The target is the sugar fermentation stimulation protein homolog from Synechococcus sp.

Target sequence: MECGDGPVPYRFSSPLHRGVLRSRYKRFLADVELENGQQIIAHCPNTGPMSGVCQVGAPVYLSHHPEPKRKLAYTWEMIQVDGVWVGINTSLPNRLVDWGLERGWFPQLAGFSRRQREVTCGKSKIDFLLTGDAGSAYLEVKNTTWAVGSRALFPDTVTTRGQKHLEDLIQIRQQGQRALLLYWINRADCTEFAPGEERDPRYARLFREALQAGVEMLPYRVEVSPTGIRPLGLAKIVV

Starting minibinder sequence: QYEFPPWTREEMLERMLEAREEMRRRGASPRDILIVEFFIQLLEEGGENYGMDFYEDILELLLESSYEFRMEFLAR

Modelled complex:
Amino acid sequence: MECGDGPVPYRFSSPLHRGVLRSRYKRFLADVELENGQQIIAHCPNTGPMSGVCQVGAPVYLSHHPEPKRKLAYTWEMIQVDGVWVGINTSLPNRLVDWGLERGWFPQLAGFSRRQREVTCGKSKIDFLLTGDAGSAYLEVKNTTWAVGSRALFPDTVTTRGQKHLEDLIQIRQQGQRALLLYWINRADCTEFAPGEERDPRYARLFREALQAGVEMLPYRVEVSPTGIRPLGLAKIVV
Amino acid sequence: QYEFPPWTREEMLERMLEAREEMRRRGASPRDILIVEFFIQLLEEGGENYGMDFYEDILELLLESSYEFRMEFLAR
Repeated sequence: MECGDGPVPYRFSSPLHRGVLRSRYKRFLADVELENGQQIIAHCPNTGPMSGVCQVGAPVYLSHHPEPKRKLAYTWEMIQVDGVWVGINTSLPNRLVDWGLERGWFPQLAGFSRRQREVTCGKSKIDFLLTGDAGSAYLEVKNTTWAVGSRALFPDTVTTRGQKHLEDLIQIRQQGQRALLLYWINRADCTEFAPGEERDPRYARLFREALQAGVEMLPYRVEVSPTGIRPLGLAKIVV
Repeated sequence: QYEFPPWTREEMLERMLEAREEMRRRGASPRDILIVEFFIQLLEEGGENYGMDFYEDILELLLESSYEFRMEFLAR
């Protein structure tokens, strides 16, 4: 009997460094004050608006990469908003989906023994082509941090690239193949997911069309903490 | 909002390297130089993948960091 254990969590390879966010600028930069009072510049991997997330004065955690070739040794990994850690490292979701596919994080995707990354399809590249006994499936991953109350929303700005992905996924479904969009909800405090109608009305319309066409939407919740990241299952889609 | 003739990756890199040299000559702070060097690194690693917003960030940085670039730009 498996006693209460969920899927194996992802753990950061080294302890993260705590600090306080002092500013974010030029999309790629964050001024952070470390616990020892040292002022550093961290790389901000999230290049979007970070709506409701980028709060000056909030606690942050950084990964430290002291390799001599790196101009910025710190990478901003997460920020605490209203008592909840929100992941901001946008380079992690695709890696962790890849990592989690082998570790039972996504029961909805069971039966796929092989995967290809960055597959050209129609107008765009799709993050994964999954194949195996269950057939084949195209899977796109979107990072999501914007929330209003307990509802996560994507996108938080107009995304023509995201619109193209939805169009391609609809066409894949119309051709009889399985097509999925995983919304990686980078915070534990959302129980619902909806398209960001206010910020990108065309995306929201395409989202509803994709649902109607049979594209599978997986608004996947994760818990972010200074030690690691673990899956929490799906949020409820609100249309 | 800035008007783009398209800046190639090579053009942006050249201007950023020139700005860094000017900053070194005038004794700019290590912090300001580090920021410019980080963006040079982004350009070297495939900056064209970031889209038009990245080019706007570069232009803003150049205007802030290089007197020579700023005077040339504002003269046009």

All structures and effects on binding described here come from a structure prediction model, so they are presumably sensible estimates, but none was measured.

## Variant 1: D53→E

The substitution D53→E, in the binder's loop between helices 2 and 3, slightly improved predicted binding, and this variant became the incumbent, the design on which further substitutions were made. The aspartate had only grazed target R27, whereas the glutamate lay against it and made a backbone hydrogen bond with it. Binder F38 also picked up target F28. Since the charge stayed the same, the extra methylene may simply have fitted this pose a little better.

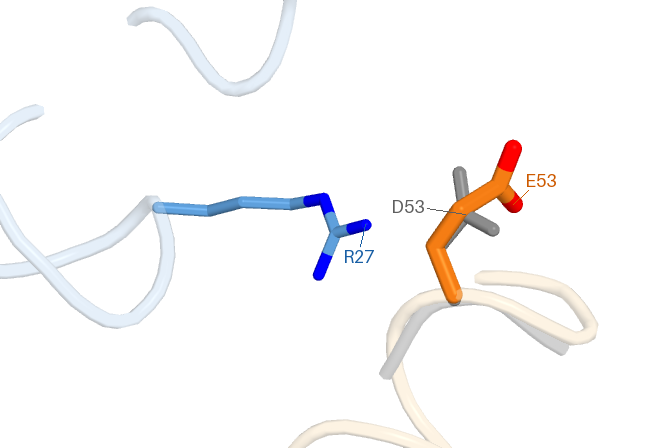
Binder D53→E beside target R27, with the old side chain in gray, the new one in orange and the target in blue. These views use one predicted model apiece and draw its polar contacts as dashes; the text follows the consensus of the predictions, so the two can differ.

## Variant 2: N49→D

With N49→D, in the same loop, predicted binding was unchanged, and the incumbent stayed. Neither side chain kept hold of the target, so the new charge had no partner. Elsewhere, binder E60 gained a salt bridge to target K26, while binder Y50 and E53 no longer rested against target F28 and R27, respectively.

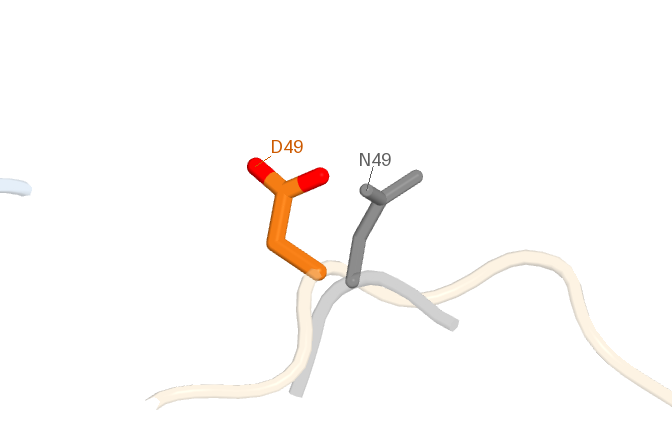
Binder N49→D, with no target residue near enough to be drawn.

## Variant 3: F54→I

The loop substitution F54→I came out behind in the prediction and was dropped. The phenylalanine had leaned on target F28, and the isoleucine touched target R27 and T47 as well. However, binder F38 lost target F28, and binder E53 lost its hold on target R27. The aromatic ring may have kept its neighbours in place, which would explain why a wider spread of local contacts did not help.

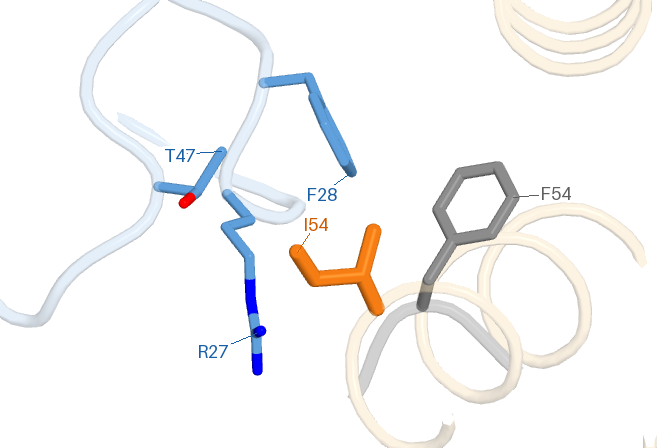
Binder F54→I with target R27, F28 and T47.

## Variant 4: L34→Q + M52→W + E53→D + L59→E

Together, L34→Q + M52→W + E53→D + L59→E left predicted binding about the same, and none was carried forward. On helix 2, L34 had sat against target K71 and L72; the glutamine kept L72 and hydrogen-bonded to the K71 backbone. In the loop, D53 gave up target R27 for a hydrogen bond to target N94, close to the like charge of target E118. Binder positions 52 and 59 made no lasting contact before or after. The pose shifted, and gains and losses may have cancelled.

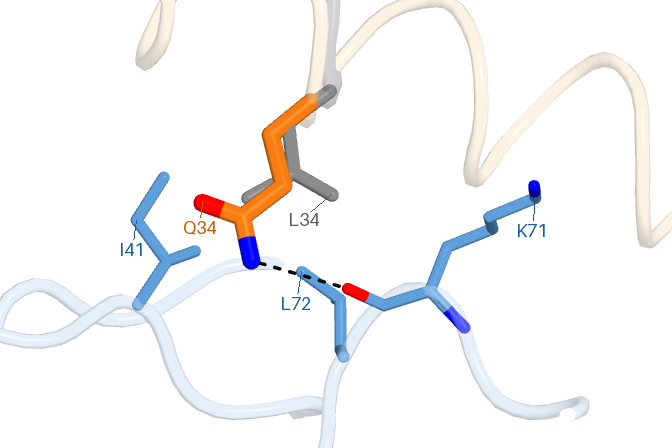
Binder L34→Q with target I41, K71 and L72.

## Variant 5: Q41→D

Predicted binding was reduced by Q41→D on helix 2, so the glutamine stayed. Its amide had hydrogen-bonded to the backbone of target K69 and K71. Aspartate is shorter and cannot donate hydrogen bonds, and it formed a salt bridge with K71 instead. New salt bridges also linked binder E56 and E60 to target R27 and K26. Pairing with flexible charged side chains was apparently a poor exchange for a grip on the backbone.

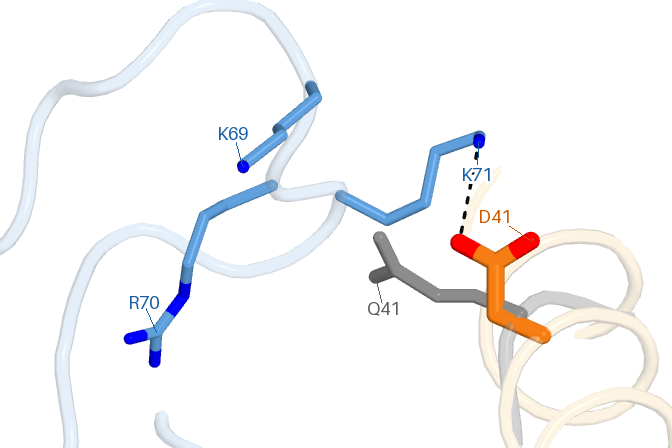
Binder Q41→D with target K69, R70 and K71.

## Variant 6: R31→I

The variant carrying R31→I, early in helix 2, was predicted to bind far more weakly and was discarded. The arginine had made a hydrogen bond to target Y25 and a salt bridge with target D31. An isoleucine side chain can do neither, and it ended up against target K26 with the binder in a different pose. This suggests that the arginine's polar contacts helped to position the whole helix.

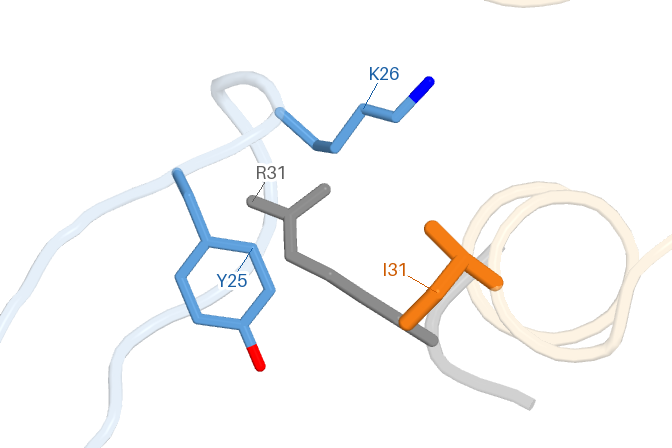
Binder R31→I with target Y25 and K26, the old binder superimposed on the new pose.

## Variant 7: F38→H

F38→H, in the middle of helix 2, reduced predicted binding and was not kept. The phenylalanine had nestled among target F28, L29, H43, K71 and L72. The histidine hydrogen-bonded to target H43 and touched R70 and L72, but the binder docked differently and the ring no longer met F28 or L29. This largely nonpolar patch probably suited the larger, more hydrophobic ring.

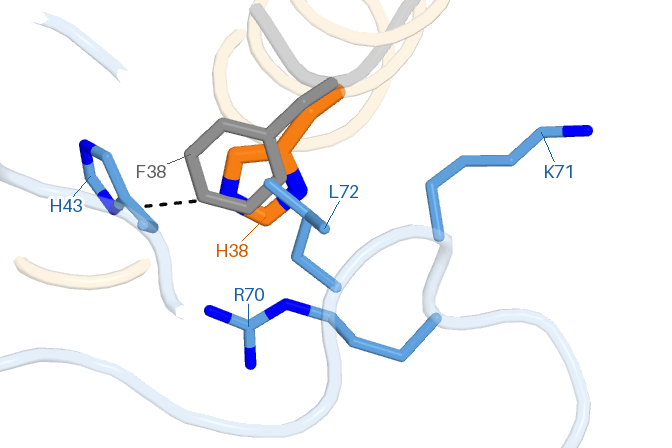
Binder F38→H with target H43, R70, K71 and L72, the old binder superimposed on the new pose.

## Variant 8: E60→W

On helix 3, E60→W came out slightly behind in the prediction, leaving the incumbent in place. The glutamate had just brushed target K26, and the tryptophan found no stable partner. Binder E48 and N49 reached target K125 and R161, but binder F38, Y50 and E53 eased away from target K71, F28 and R27, respectively. Those losses, or the removal of an acid near a lysine, could account for the small cost.

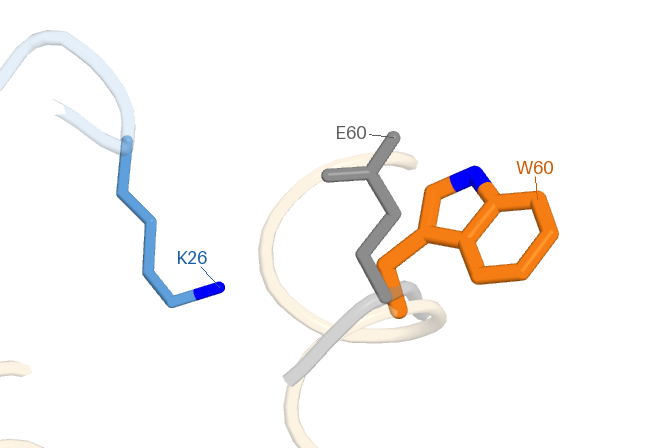
Binder E60→W with target K26.

## Variant 9: F39→I

With F39→I on helix 2, the binder was predicted to bind more tightly, and it became the incumbent. The phenylalanine had spanned target K26, F28 and L29, while the isoleucine touched only F28, and the pose shifted. Binder S29 now hydrogen-bonded to target Y25 in place of binder R31, which lay along target Y25 and L29. Binder I35 and F38 lost target I41 and L29, respectively. The contacts at position 39 alone did not explain the gain, which may have come from the resettling of the binder.

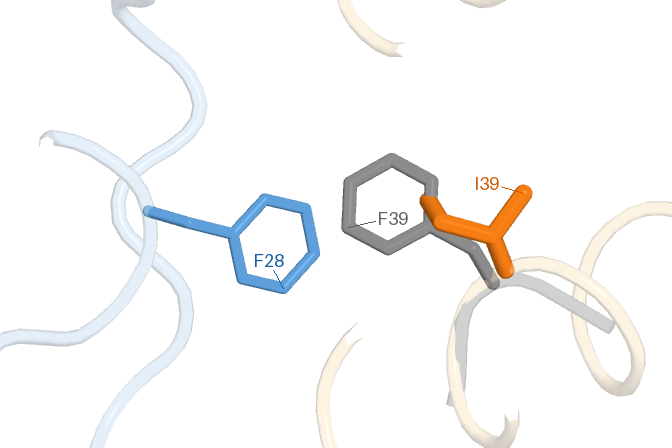
Binder F39→I with target F28, the old binder superimposed on the new pose.

## Variant 10: Q41→D + L42→W + F54→H + E56→S

The combination Q41→D + L42→W + F54→H + E56→S greatly reduced predicted binding and was dropped. D41 again traded hydrogen bonds to the target backbone for a salt bridge with K71, and W42 found nothing to rest on. Position 54 left target H43 for a hydrogen bond to N94, while S56 on helix 3 replaced a salt bridge to target R161 with a hydrogen bond. As the pose shifted, binder L34, E37 and F38 all lost target K71. Q41→D probably contributed, given its effect alone, but the shares could not be separated.

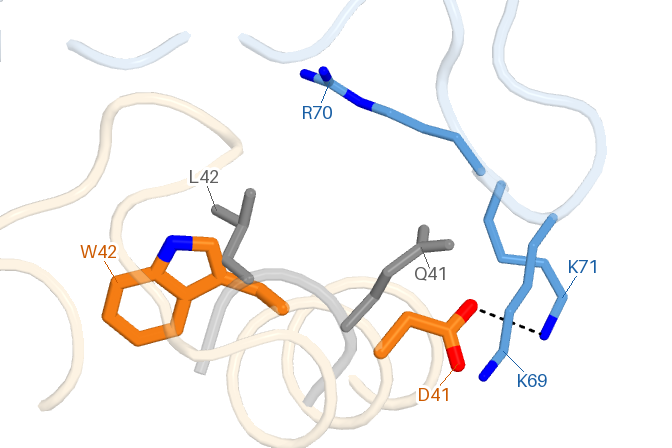
Binder Q41→D + L42→W with target K69, R70 and K71.

## Variant 11: N49→D

Made this time on the incumbent carrying I39, N49→D left predicted binding unchanged and was not retained. In this pose the asparagine had hydrogen-bonded to target R95, whereas the aspartate only skimmed target S91. Along helix 2, binder L34 exchanged target K71 for L29, and binder F38 exchanged target F28 for R70, apparently to no net effect.

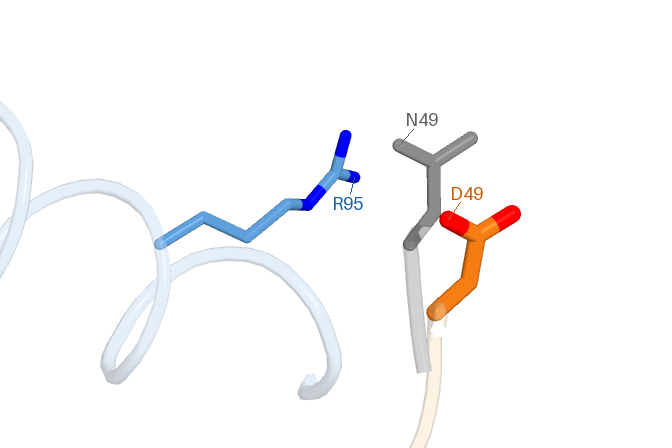
Binder N49→D with target R95.

## Variant 12: E45→N

The binder with E45→N, late in helix 2, was predicted to bind more weakly, and the incumbent stood. The glutamate had formed a salt bridge with target R70, and the shorter, neutral asparagine made no lasting contact. Binder E48 took over the pairing with R70, but binder L34 and E37 slipped off target K71. The original bridge may have helped to hold the helix against this basic loop.

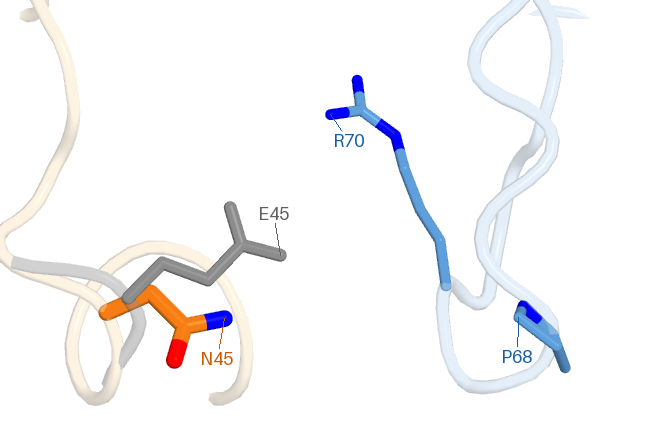
Binder E45→N with target P68 and R70.

## Variant 13: P30→A + I39→F + N49→D + Y55→N

P30→A + I39→F + N49→D + Y55→N came out ahead in the prediction, and all four passed into the new incumbent. In a shifted pose, D49 lay against target K69 and R70, with a salt bridge to the lysine and a backbone hydrogen bond to the arginine. The restored F39 touched target K26 as well as F28. N55 came just within reach of target R161, and position 30 on helix 2 stayed out of contact. Binder R31 recovered its hydrogen bond to target Y25, and binder I35 and F38 regained target I41 and L29.

An acid is a natural match for the target's K69 and R70, but N49→D alone had twice made no difference. The gain therefore could not be assigned to any one substitution.

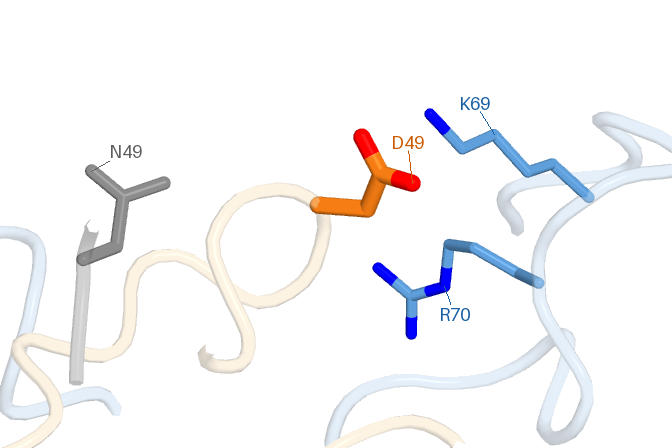
Binder N49→D with target K69 and R70, the old binder superimposed on the new pose.

## Variant 14: E53→D

Predicted binding improved with E53→D, which restored the starting residue and gave the next incumbent. Position 53 now sat near target E118 rather than R27, and both acids faced that like charge. The shorter one may have eased the repulsion, although the contacts did not show this directly. Elsewhere, binder F39 moved from target F28 to L29, binder I58 replaced L61 against target T47, and binder S65 gained a hydrogen bond to target R27, while binder D57 lost its salt bridge to target R161. Taken with variant 1, this suggests that the preferred length depended on where the loop lay.

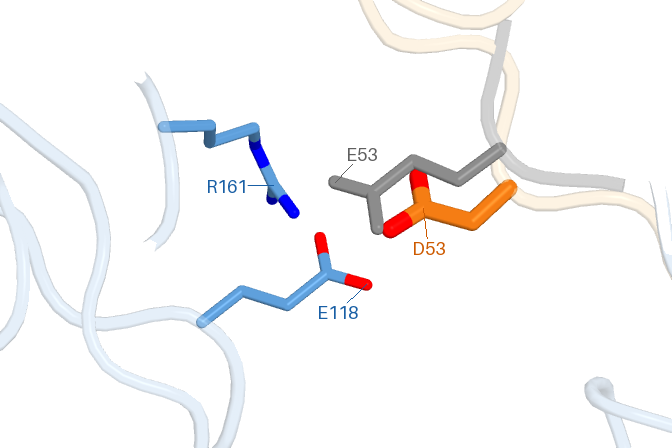
Binder E53→D with target E118 and R161.

## Variant 15: E37→Q + F38→M + F39→Y + L61→Q

E37→Q + F38→M + F39→Y + L61→Q fell far behind in the prediction and was discarded. The binder adopted a different pose, in which Q37 no longer touched target K71 and M38 held none of the patch formed by target F28, L29, H43 and L72. Y39 met target F28 instead of K26 and L29. On helix 3, Q61 kept target F28 and hydrogen-bonded to R27, where the leucine had simply lain against both. Loss of the F38 ring was a plausible cause in light of variant 7, but it was not isolated here.

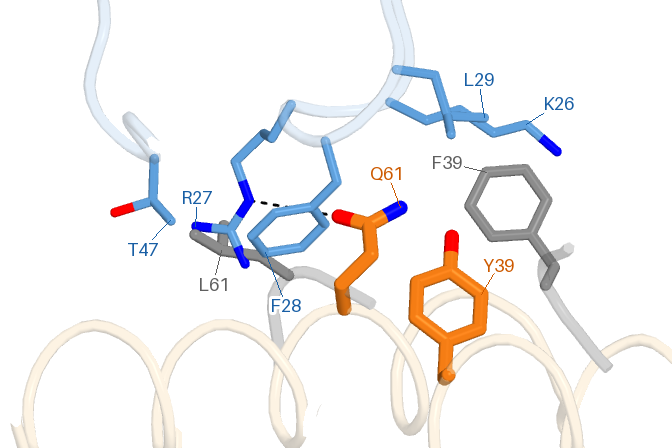
Binder L61→Q + F39→Y with target K26, R27, F28, L29 and T47.

## The final design and what the target wants

The best design overall was variant 14, with this sequence: QYEFPPWTREEMLERMLEAREEMRRRGASARDILIVEFFIQLLEEGGEDYGMDFNEDILELLLESSYEFRMEFLAR

It was predicted to bind far more tightly than the start, yet differed from it only by P30→A + N49→D + Y55→N. In its confidently predicted interface, helix 2 kept most of its original contacts, while the following loop and helix 3 engaged much more of the target.

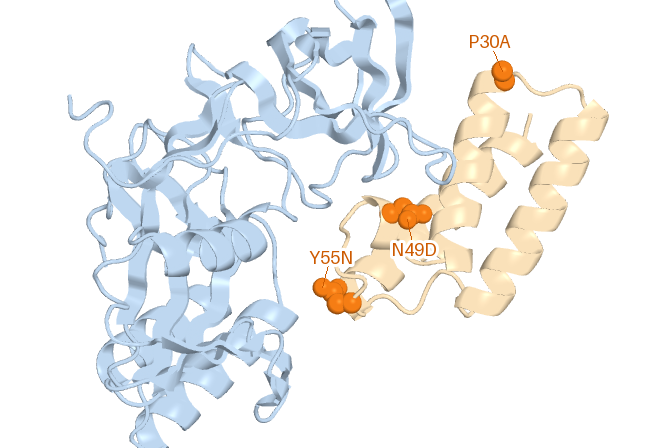
The whole final complex, with the target in pale blue, the binder in pale orange and the side chains changed by P30→A + N49→D + Y55→N as orange spheres.

The predictions favor a binder anchored through helix 2. Single substitutions point to an arginine at 31 for target Y25 and D31, a phenylalanine at 38 for the patch around target L29, H43 and L72, and a glutamine at 41 for the backbone of target K69 and K71. Nonpolar side chains at binder positions 34, 35, 39 and 42 surround these, with either phenylalanine or isoleucine serving at 39, depending on context. Glutamate was preferred to asparagine at 45 in a pose where it reached target R70.

In the favored design, the binder's loop offers D49 to target K69 and R70, and lays Y50 and M52 against target H43. Helix 3 covers target F28 with the aliphatic I58, L61 and L62, and meets target K26 and R27 with E64, S65, E68 and E72. These roles rest mostly on modelled contacts rather than on isolated substitutions.

The predictions argue against removing the polar anchor at binder position 31, making the ring at 38 polar, or trading the hydrogen bonds at 41 for a salt bridge. They also disfavored isoleucine in place of the ring at 54, and showed no benefit from tryptophans that had no target surface to cover. Acids in the binder's loop, as at 49 and 53, are best judged afresh whenever the pose moves, because the target residues they face move with it.